# Side-chain replacements in a minibinder against an Endozoicomonas DUF5615 protein

An arginine stood out from a short helix of the target, a DUF5615 domain-containing protein from Endozoicomonas. With a nearby lysine, it formed a positively charged edge beside a small alanine and a pair of asparagines.

Target sequence: MMLLLDENLSPKLVARINNTYPGSLHVLHSKLDNSPDIEIWCYAKKHQMTIVTKDKDFLHYATQYGYPPKLVYLTTGNVKLAVIESILVENEAIIKSFIKRDEGVLKIG

Starting minibinder, 93 residues: MSEEEKRDFNLENFLLTITYFLKESMKESPNPKYKEVWLAARKAGIAAGEKAAKEGMSAEALAAALNAMLDKFVASMDEVEAEDEALNKLLNQ

Modelled complex:
């Protein structure tokens, strides 16, 4: 299962979560760091990636367009990198189960 | 994608991953050890990619090797970060 991390998450996360979510990317990897959110949405859909974000704008896309892509929405606010890493690694089972369910948004935080 | 294209994609992602990691680390500290760790990982990754191409290694086998190098890179970067944190605590006493 591949995650696409939005611009508000540290690109250091890619390396730190790689064992849990191999093949995951940050928007910088995909040259999407200055792209409109709709282009990020379409990229995730095309490449079967799950978007991880703190940005409410992606909730609007999930409402309007449905899934795919699926969305993991973090409600943590501004927390340290280690906290985000722990959330993603410790909730691996929940996130993988969510991917198989018939729902488009998982809120964590 | 061909196996060659998959190998190139995997190497490119590895190199970008360690490079953006370095850039974030250096925003917080001028410690030259960050760049030393990055350079070692970059050299190892490029060498692994060259070996994979020469030997016809599968994209999956190269990805496994690069993942092991990424683990080592993160561990080494954590050591540098711990040194920086310890120094910052001493300076702020």
């Amino acid at each position: 299962m591949m995650l696409l991390l939005d611009e508000n998450l540290s690109p250091k996360l890619v390396a730190r979560i790689n064992n849990t979510y191999p093949g995951s990317l940050h928007v910088l990897h995909s040259k999407l760091d200055n792209s409109p959110d709709i282009e990020i949405w379409c990229y995730a859909k095309k490449h079967q990636m799950t978007i991880v974000t703190k940005d409410k704008d992606f909730l609007h896309y999930a409402t309007q367009y449905g899934y795919p892509p699926k969305l993991v929405y973090l409600t943590t606010g501004n927390v340290k990198l280690a906290v985000i890493e722990s959330i993603l690694v410790e909730n691996e089972a929940i996130i993988k189960s969510f991917i198989k369910r018939d729902e488009g948004v998982l809120k964590i935080g | 994608m061909s196996e060659e294209e998959k190998r190139d994609f995997n190497l490119e992602n590895f190199l970008l991953t360690i490079t953006y990691f370095l850039k974030e680390s250096m925003k917080e500290s001028p410690n030259p050890k960050y760049k030393e760790v990055w350079l070692a990982a970059r050299k190892a990754g490029i060498a692994a990619g060259e070996k994979a191409a020469k030997e016809g290694m599968s994209a999956e086998a190269l990805a496994a090797a690069l993942n092991a190098m990424l683990d080592k890179f993160v561990a080494s970067m954590d050591e540098v970060e711990a040194e920086d944190e310890a120094l910052n605590k001493l300076l702020n006493q």

All structures and binding effects here were computed and would need experimental confirmation.

At the start, binder helix 1 ran across the target from Leu25 and His29 to Pro11 and Lys12, while helix 3 faced target Lys12, Ala15, Arg16, Asn18 and Asn19. Each round modified the running best, and only predicted improvements were carried forward.

## Round 1: p.Asp78Glu + p.Glu81Asp

Benchmarked against the starting design, the p.Asp78Glu + p.Glu81Asp variant ranked far lower for predicted binding. On binder helix 3, Asp78 had formed a salt bridge with target Arg16, and Glu81 with Lys12 and Arg16. The variant could not be placed reliably. Both charges were preserved, so side-chain reach may have mattered.

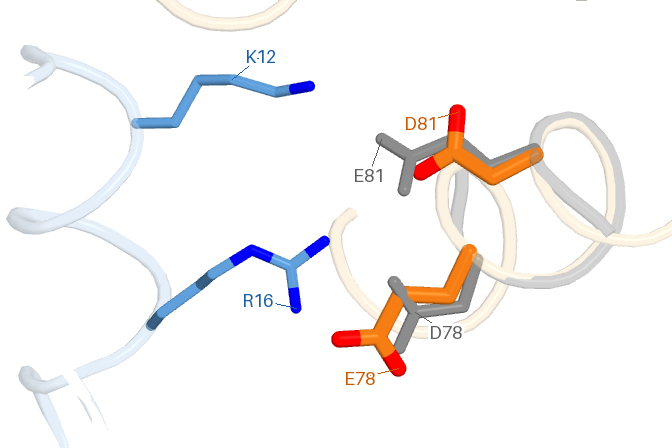
Replacements p.Asp78Glu + p.Glu81Asp overlaid on the earlier pose, with old side chains gray, new ones orange, and target Lys12 and Arg16 blue. The close-ups each come from a single predicted structure, whose polar contacts are dashed; a bond that most other predictions lack is treated as absent in the text.

## Round 2: p.Phe21Tyr

Against the running best, p.Phe21Tyr was predicted to make a far better binder. On helix 1, the ring still lay against target Lys12, Ala15 and Arg16, and the tyrosine added a hydrogen bond to Arg16. Its hydroxyl probably supplied a polar partner without sacrificing packing. The replacement was kept.

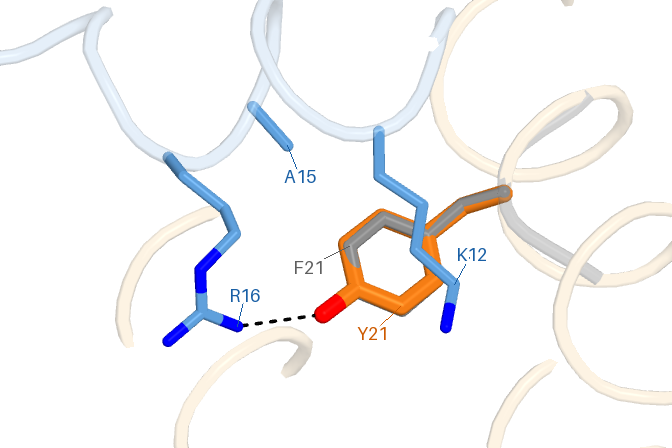
Replacement p.Phe21Tyr beside target Lys12, Ala15 and Arg16.

## Round 3: p.Tyr21Glu

Introducing p.Tyr21Glu sharply lowered predicted affinity. No dependable pose emerged without the ring that had covered target Lys12, Ala15 and Arg16. An acid might seem suited to these basic neighbours, but charge apparently could not substitute for aromatic packing.

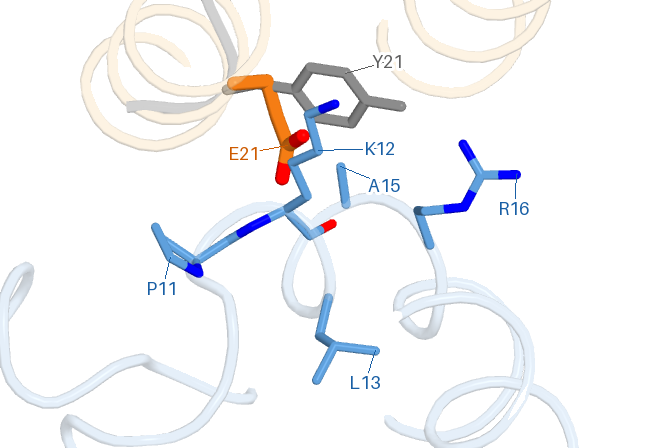
Replacement p.Tyr21Glu overlaid on the earlier pose, near target Lys12, Ala15 and Arg16.

## Round 4: p.Asn13Arg + p.Leu70Ile

Grafting p.Asn13Arg + p.Leu70Ile onto the running best improved its modelled grip. On helix 1, Asn13 had only grazed target Leu25 and His29. The longer arginine lay along Gly23 and Leu25 and hydrogen-bonded to Asn18 and the Ser24 backbone. On helix 3, Ile70 met target Ala15 and Asn18 as leucine had. Both replacements were kept, though this round could not separate their contributions.

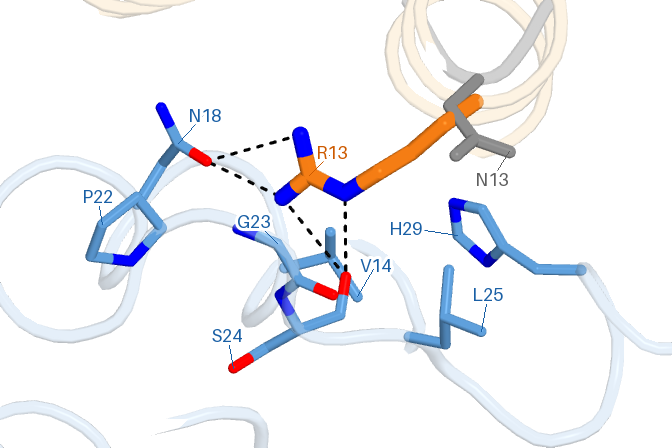
Replacement p.Asn13Arg beside target Asn18, Gly23, Ser24 and Leu25.

## Round 5: p.Met69Glu

The predicted grip of the p.Met69Glu variant neither tightened nor loosened appreciably. Neither side chain at this helix 3 position engaged the target consistently, which may explain why the added charge was tolerated. Met69 stayed.

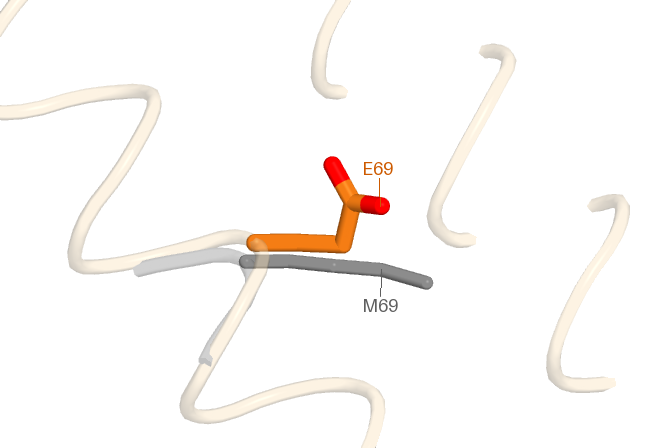
Replacement p.Met69Glu, with no target residue near enough to draw.

## Round 6: p.Val74Trp

Benchmarked against the running best, p.Val74Trp ranked far lower for predicted binding. Val74 on helix 3 had nestled against target Ala15 and Arg16, and the variant yielded no trustworthy complex. The bulky indole probably did not fit where the helices approached so closely.

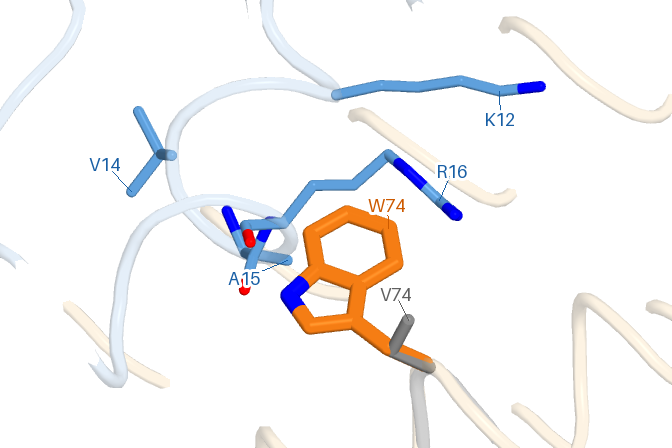
Replacement p.Val74Trp overlaid on the earlier pose, near target Ala15 and Arg16.

## Round 7: p.Glu28Asp + p.Glu81Asp

Against the running best, p.Glu28Asp + p.Glu81Asp was predicted to leave binding about the same. Position 28 on helix 1 had no lasting target contact in either form. Binder Glu81 had only brushed target Lys12 in this model, so losing that contact seemingly cost little. Neither replacement was kept.

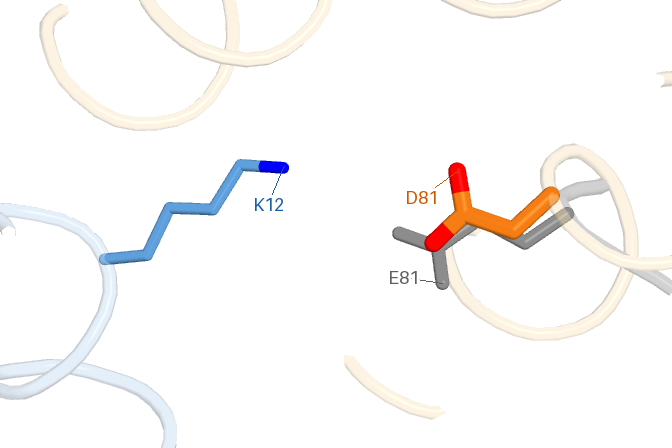
Replacement p.Glu81Asp with target Lys12.

## Round 8: p.Glu24Tyr + p.Val74Trp

Introducing p.Glu24Tyr + p.Val74Trp greatly lowered computed affinity. Glu24 on helix 1 had rested on target Pro11 and Lys12, and binder Val74 on Ala15 and Arg16. The variant's placement was uncertain. Tryptophan alone had already caused a large drop, so the tyrosine's effect could not be read.

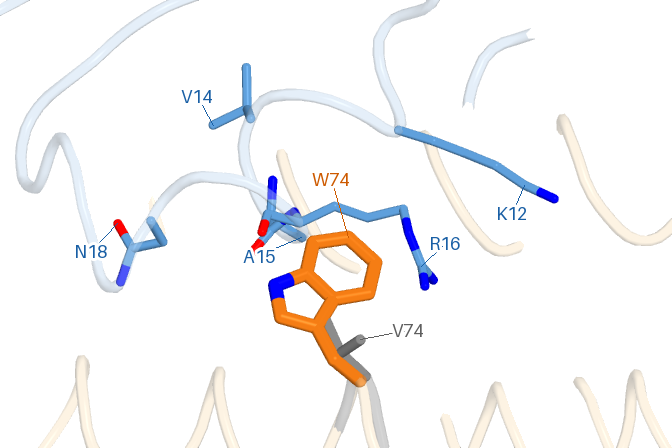
Replacement p.Val74Trp overlaid on the earlier pose, near target Ala15, Arg16 and Asn18.

## Round 9: p.Arg13Leu + p.Thr17Lys

Grafting p.Arg13Leu + p.Thr17Lys onto the running best loosened its predicted grip severely. On helix 1, Leu13 still touched target Leu25 but could not make arginine's hydrogen bonds. Binder Lys17 met target Val14 and His29, without threonine's Ala15 contact or hydrogen bond to His29. Elsewhere, binder Ser25 lost its bond to target Lys12, and the bonds around target Asn18 rearranged. Either replacement could have contributed.

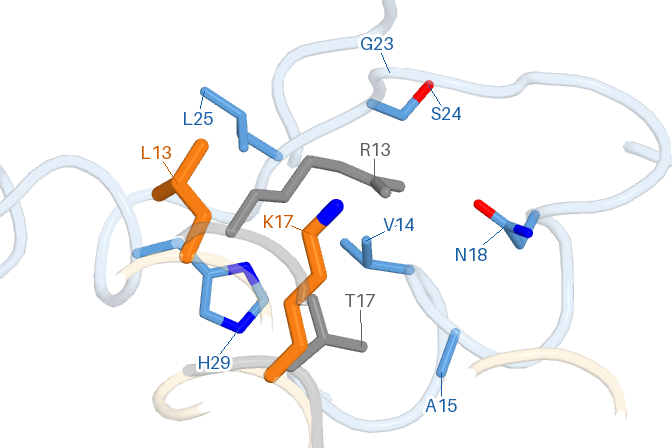
Replacements p.Arg13Leu + p.Thr17Lys near target Val14, Asn18, Leu25 and His29.

## Round 10: p.Phe9Tyr + p.Lys23Glu

The modelled grip of the p.Phe9Tyr + p.Lys23Glu variant tightened, and both helix 1 replacements were kept. Tyr9 only skimmed target Leu25, where phenylalanine had packed, and position 23 had no persistent target contact before or after. Binder Tyr20 gained contact with target His29, but the contacts did not clearly explain the improvement.

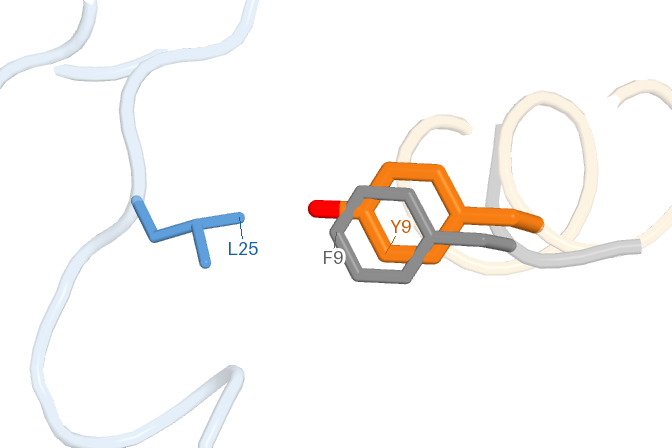
Replacement p.Phe9Tyr beside target Leu25.

## Round 11: p.Tyr21Glu + p.Asp78Tyr

Benchmarked against the running best, p.Tyr21Glu + p.Asp78Tyr ranked far lower for predicted binding. The pair removed both the ring and the carboxylate that had held target Arg16, and no reliable arrangement was found. Because p.Tyr21Glu had fared badly alone, the cost of binder Tyr78 remained unknown.

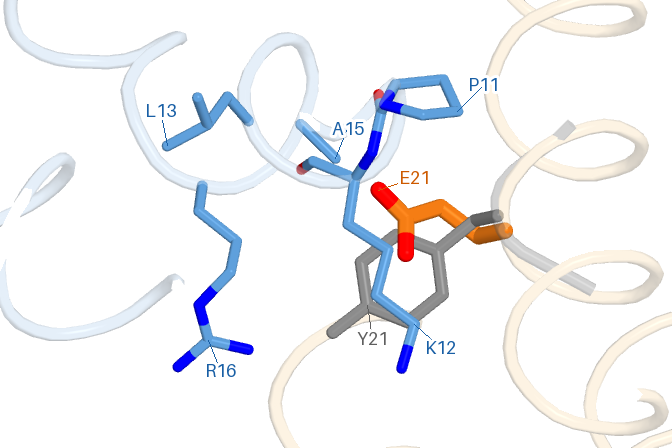
Replacement p.Tyr21Glu overlaid on the earlier pose, among target Lys12, Ala15 and Arg16.

## Round 12: p.Glu28Asp + p.Asn67Gln

Against the running best, p.Glu28Asp + p.Asn67Gln left expected binding essentially unchanged. Binder position 28 again had no regular target partner. On helix 3, Gln67 retained asparagine's hydrogen bond to target Asn18, added one to Asn19 and lay against both. However, binder Leu16, Tyr20 and Ile70 lost contact with target His29, Pro11 and Asn18 respectively, perhaps cancelling the gain. The pair was set aside.

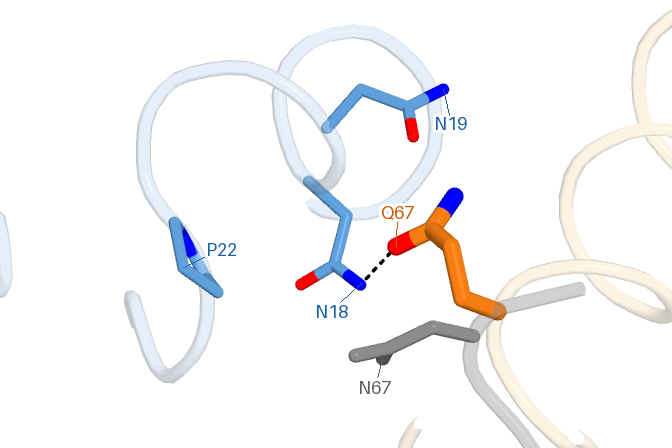
Replacement p.Asn67Gln beside target Asn18, Asn19 and Pro22.

## Round 13: p.Glu81Asp

Introducing p.Glu81Asp kept predicted affinity about level. The shorter acid lost the salt bridge to target Lys12 present in this model, suggesting that the bridge was dispensable. That pointed to p.Asp78Glu, or the combination, as the problem in round 1, although the background had since changed. Glu81 stayed.

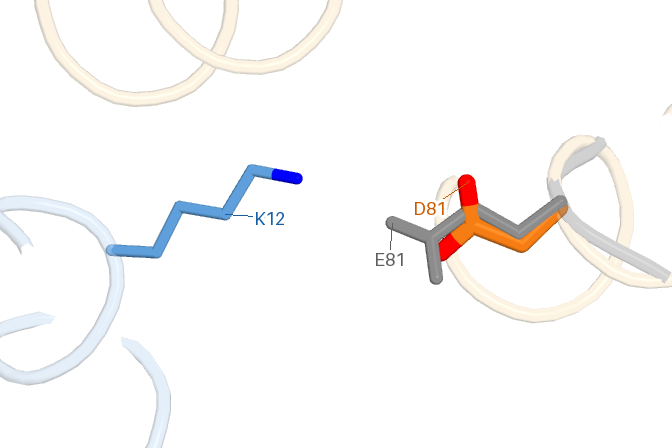
Replacement p.Glu81Asp near target Lys12.

## Round 14: p.Arg13Ile + p.Leu22Val

Grafting p.Arg13Ile + p.Leu22Val onto the running best greatly loosened its computed grip. Binder Ile13 retained only the contact with target Leu25, and helix 1 lost packing elsewhere against target Pro11, Val14 and His29. New contacts, including a salt bridge from binder Glu28 to target Lys12, did not compensate. Losing arginine's hydrogen bonds was a plausible cause, though position 22, with no stable target contact, could have affected the binder's fold.

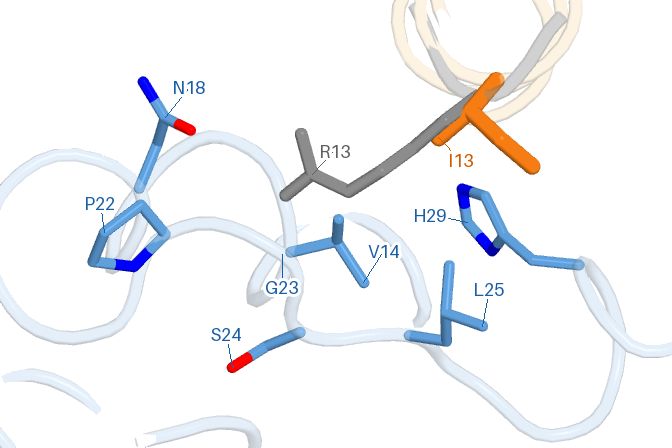
Replacement p.Arg13Ile near target Asn18, Gly23, Ser24 and Leu25.

## Round 15: p.Leu16His + p.Glu24Asp

The predicted grip of the p.Leu16His + p.Glu24Asp variant loosened drastically. On helix 1, Leu16 had leaned on target His29, and Glu24 on Pro11 and Lys12. The variant had no well-defined pose. Either the more polar histidine or the shorter aspartate might have spoiled that packing.

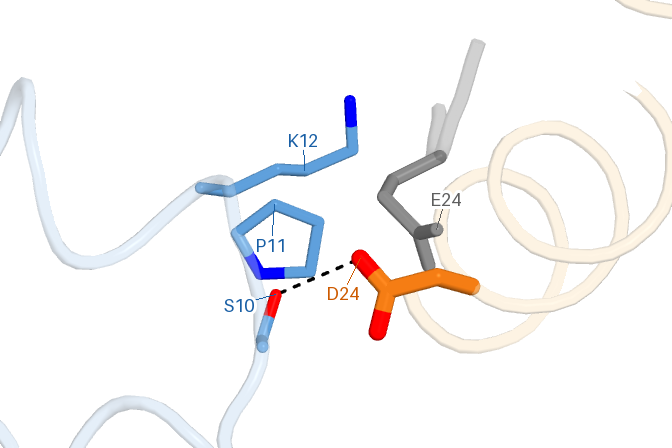
Replacement p.Glu24Asp near target Ser10, Pro11 and Lys12.

## Round 16: p.Ile70Leu

Benchmarked against the running best, p.Ile70Leu ranked about equally for predicted binding. Both isomers covered target Ala15 and Asn18, and a new salt bridge from binder Glu28 to target Lys12 brought no evident benefit. This reversal suggested that Arg13 had supplied the gain in round 4. Ile70 stayed.

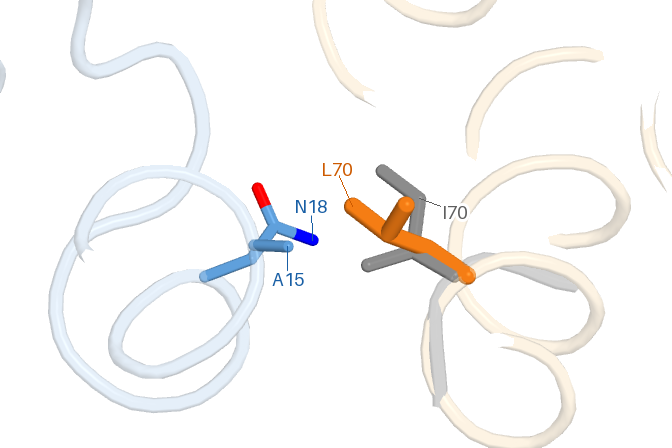
Replacement p.Ile70Leu beside target Ala15 and Asn18.

## Round 17: p.Asp71Thr + p.Val74Asp

Against the running best, p.Asp71Thr + p.Val74Asp was predicted to make a far poorer binder. On helix 3, Asp71 had hydrogen-bonded to target Asn19, and Val74 had sat against Ala15 and Arg16. The variant could not be positioned with confidence. Burying a charge against alanine was probably costly, but losing Asp71 may also have mattered.

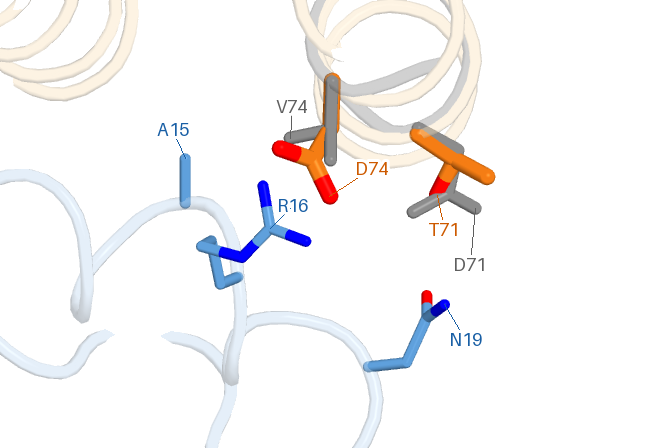
Replacements p.Asp71Thr + p.Val74Asp overlaid on the earlier pose, near target Ala15, Arg16 and Asn19.

## The overall best

The round 10 design ranked far above the start for predicted binding and had a confidently modelled interface. It carried p.Phe9Tyr + p.Asn13Arg + p.Phe21Tyr + p.Lys23Glu + p.Leu70Ile.

Final sequence: MSEEEKRDYNLERFLLTITYYLEESMKESPNPKYKEVWLAARKAGIAAGEKAAKEGMSAEALAAALNAMIDKFVASMDEVEAEDEALNKLLNQ

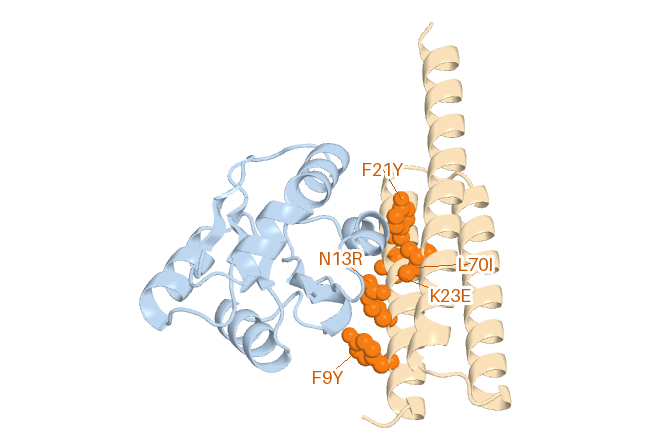
The final complex, with the target pale blue, the binder pale orange, and side chains differing from the start as orange spheres.

## What the predictions favoured

The predictions favoured tyrosine at binder position 21, covering target Lys12, Ala15 and Arg16 while hydrogen-bonding to Arg16, and a compact, nonpolar valine at 74. Paired replacements supported arginine at 13, reaching target Asn18 and the Ser24 backbone, and aspartate at 78, facing Arg16. Binder Leu16, Thr17, Glu24 and Asp71 seemed worth retaining, although none was varied alone. Leucine and isoleucine served equally at 70, and positions 28, 67, 69 and 81 tolerated the replacements made in the level-ranking variants.

The clearest things to avoid were glutamate at 21 and tryptophan at 74. With less certainty, so were an aliphatic residue at 13 and an acid at 74. Overall, the models preferred snug packing over target Ala15, flanked by polar groups of the right length to meet Arg16 and Asn18.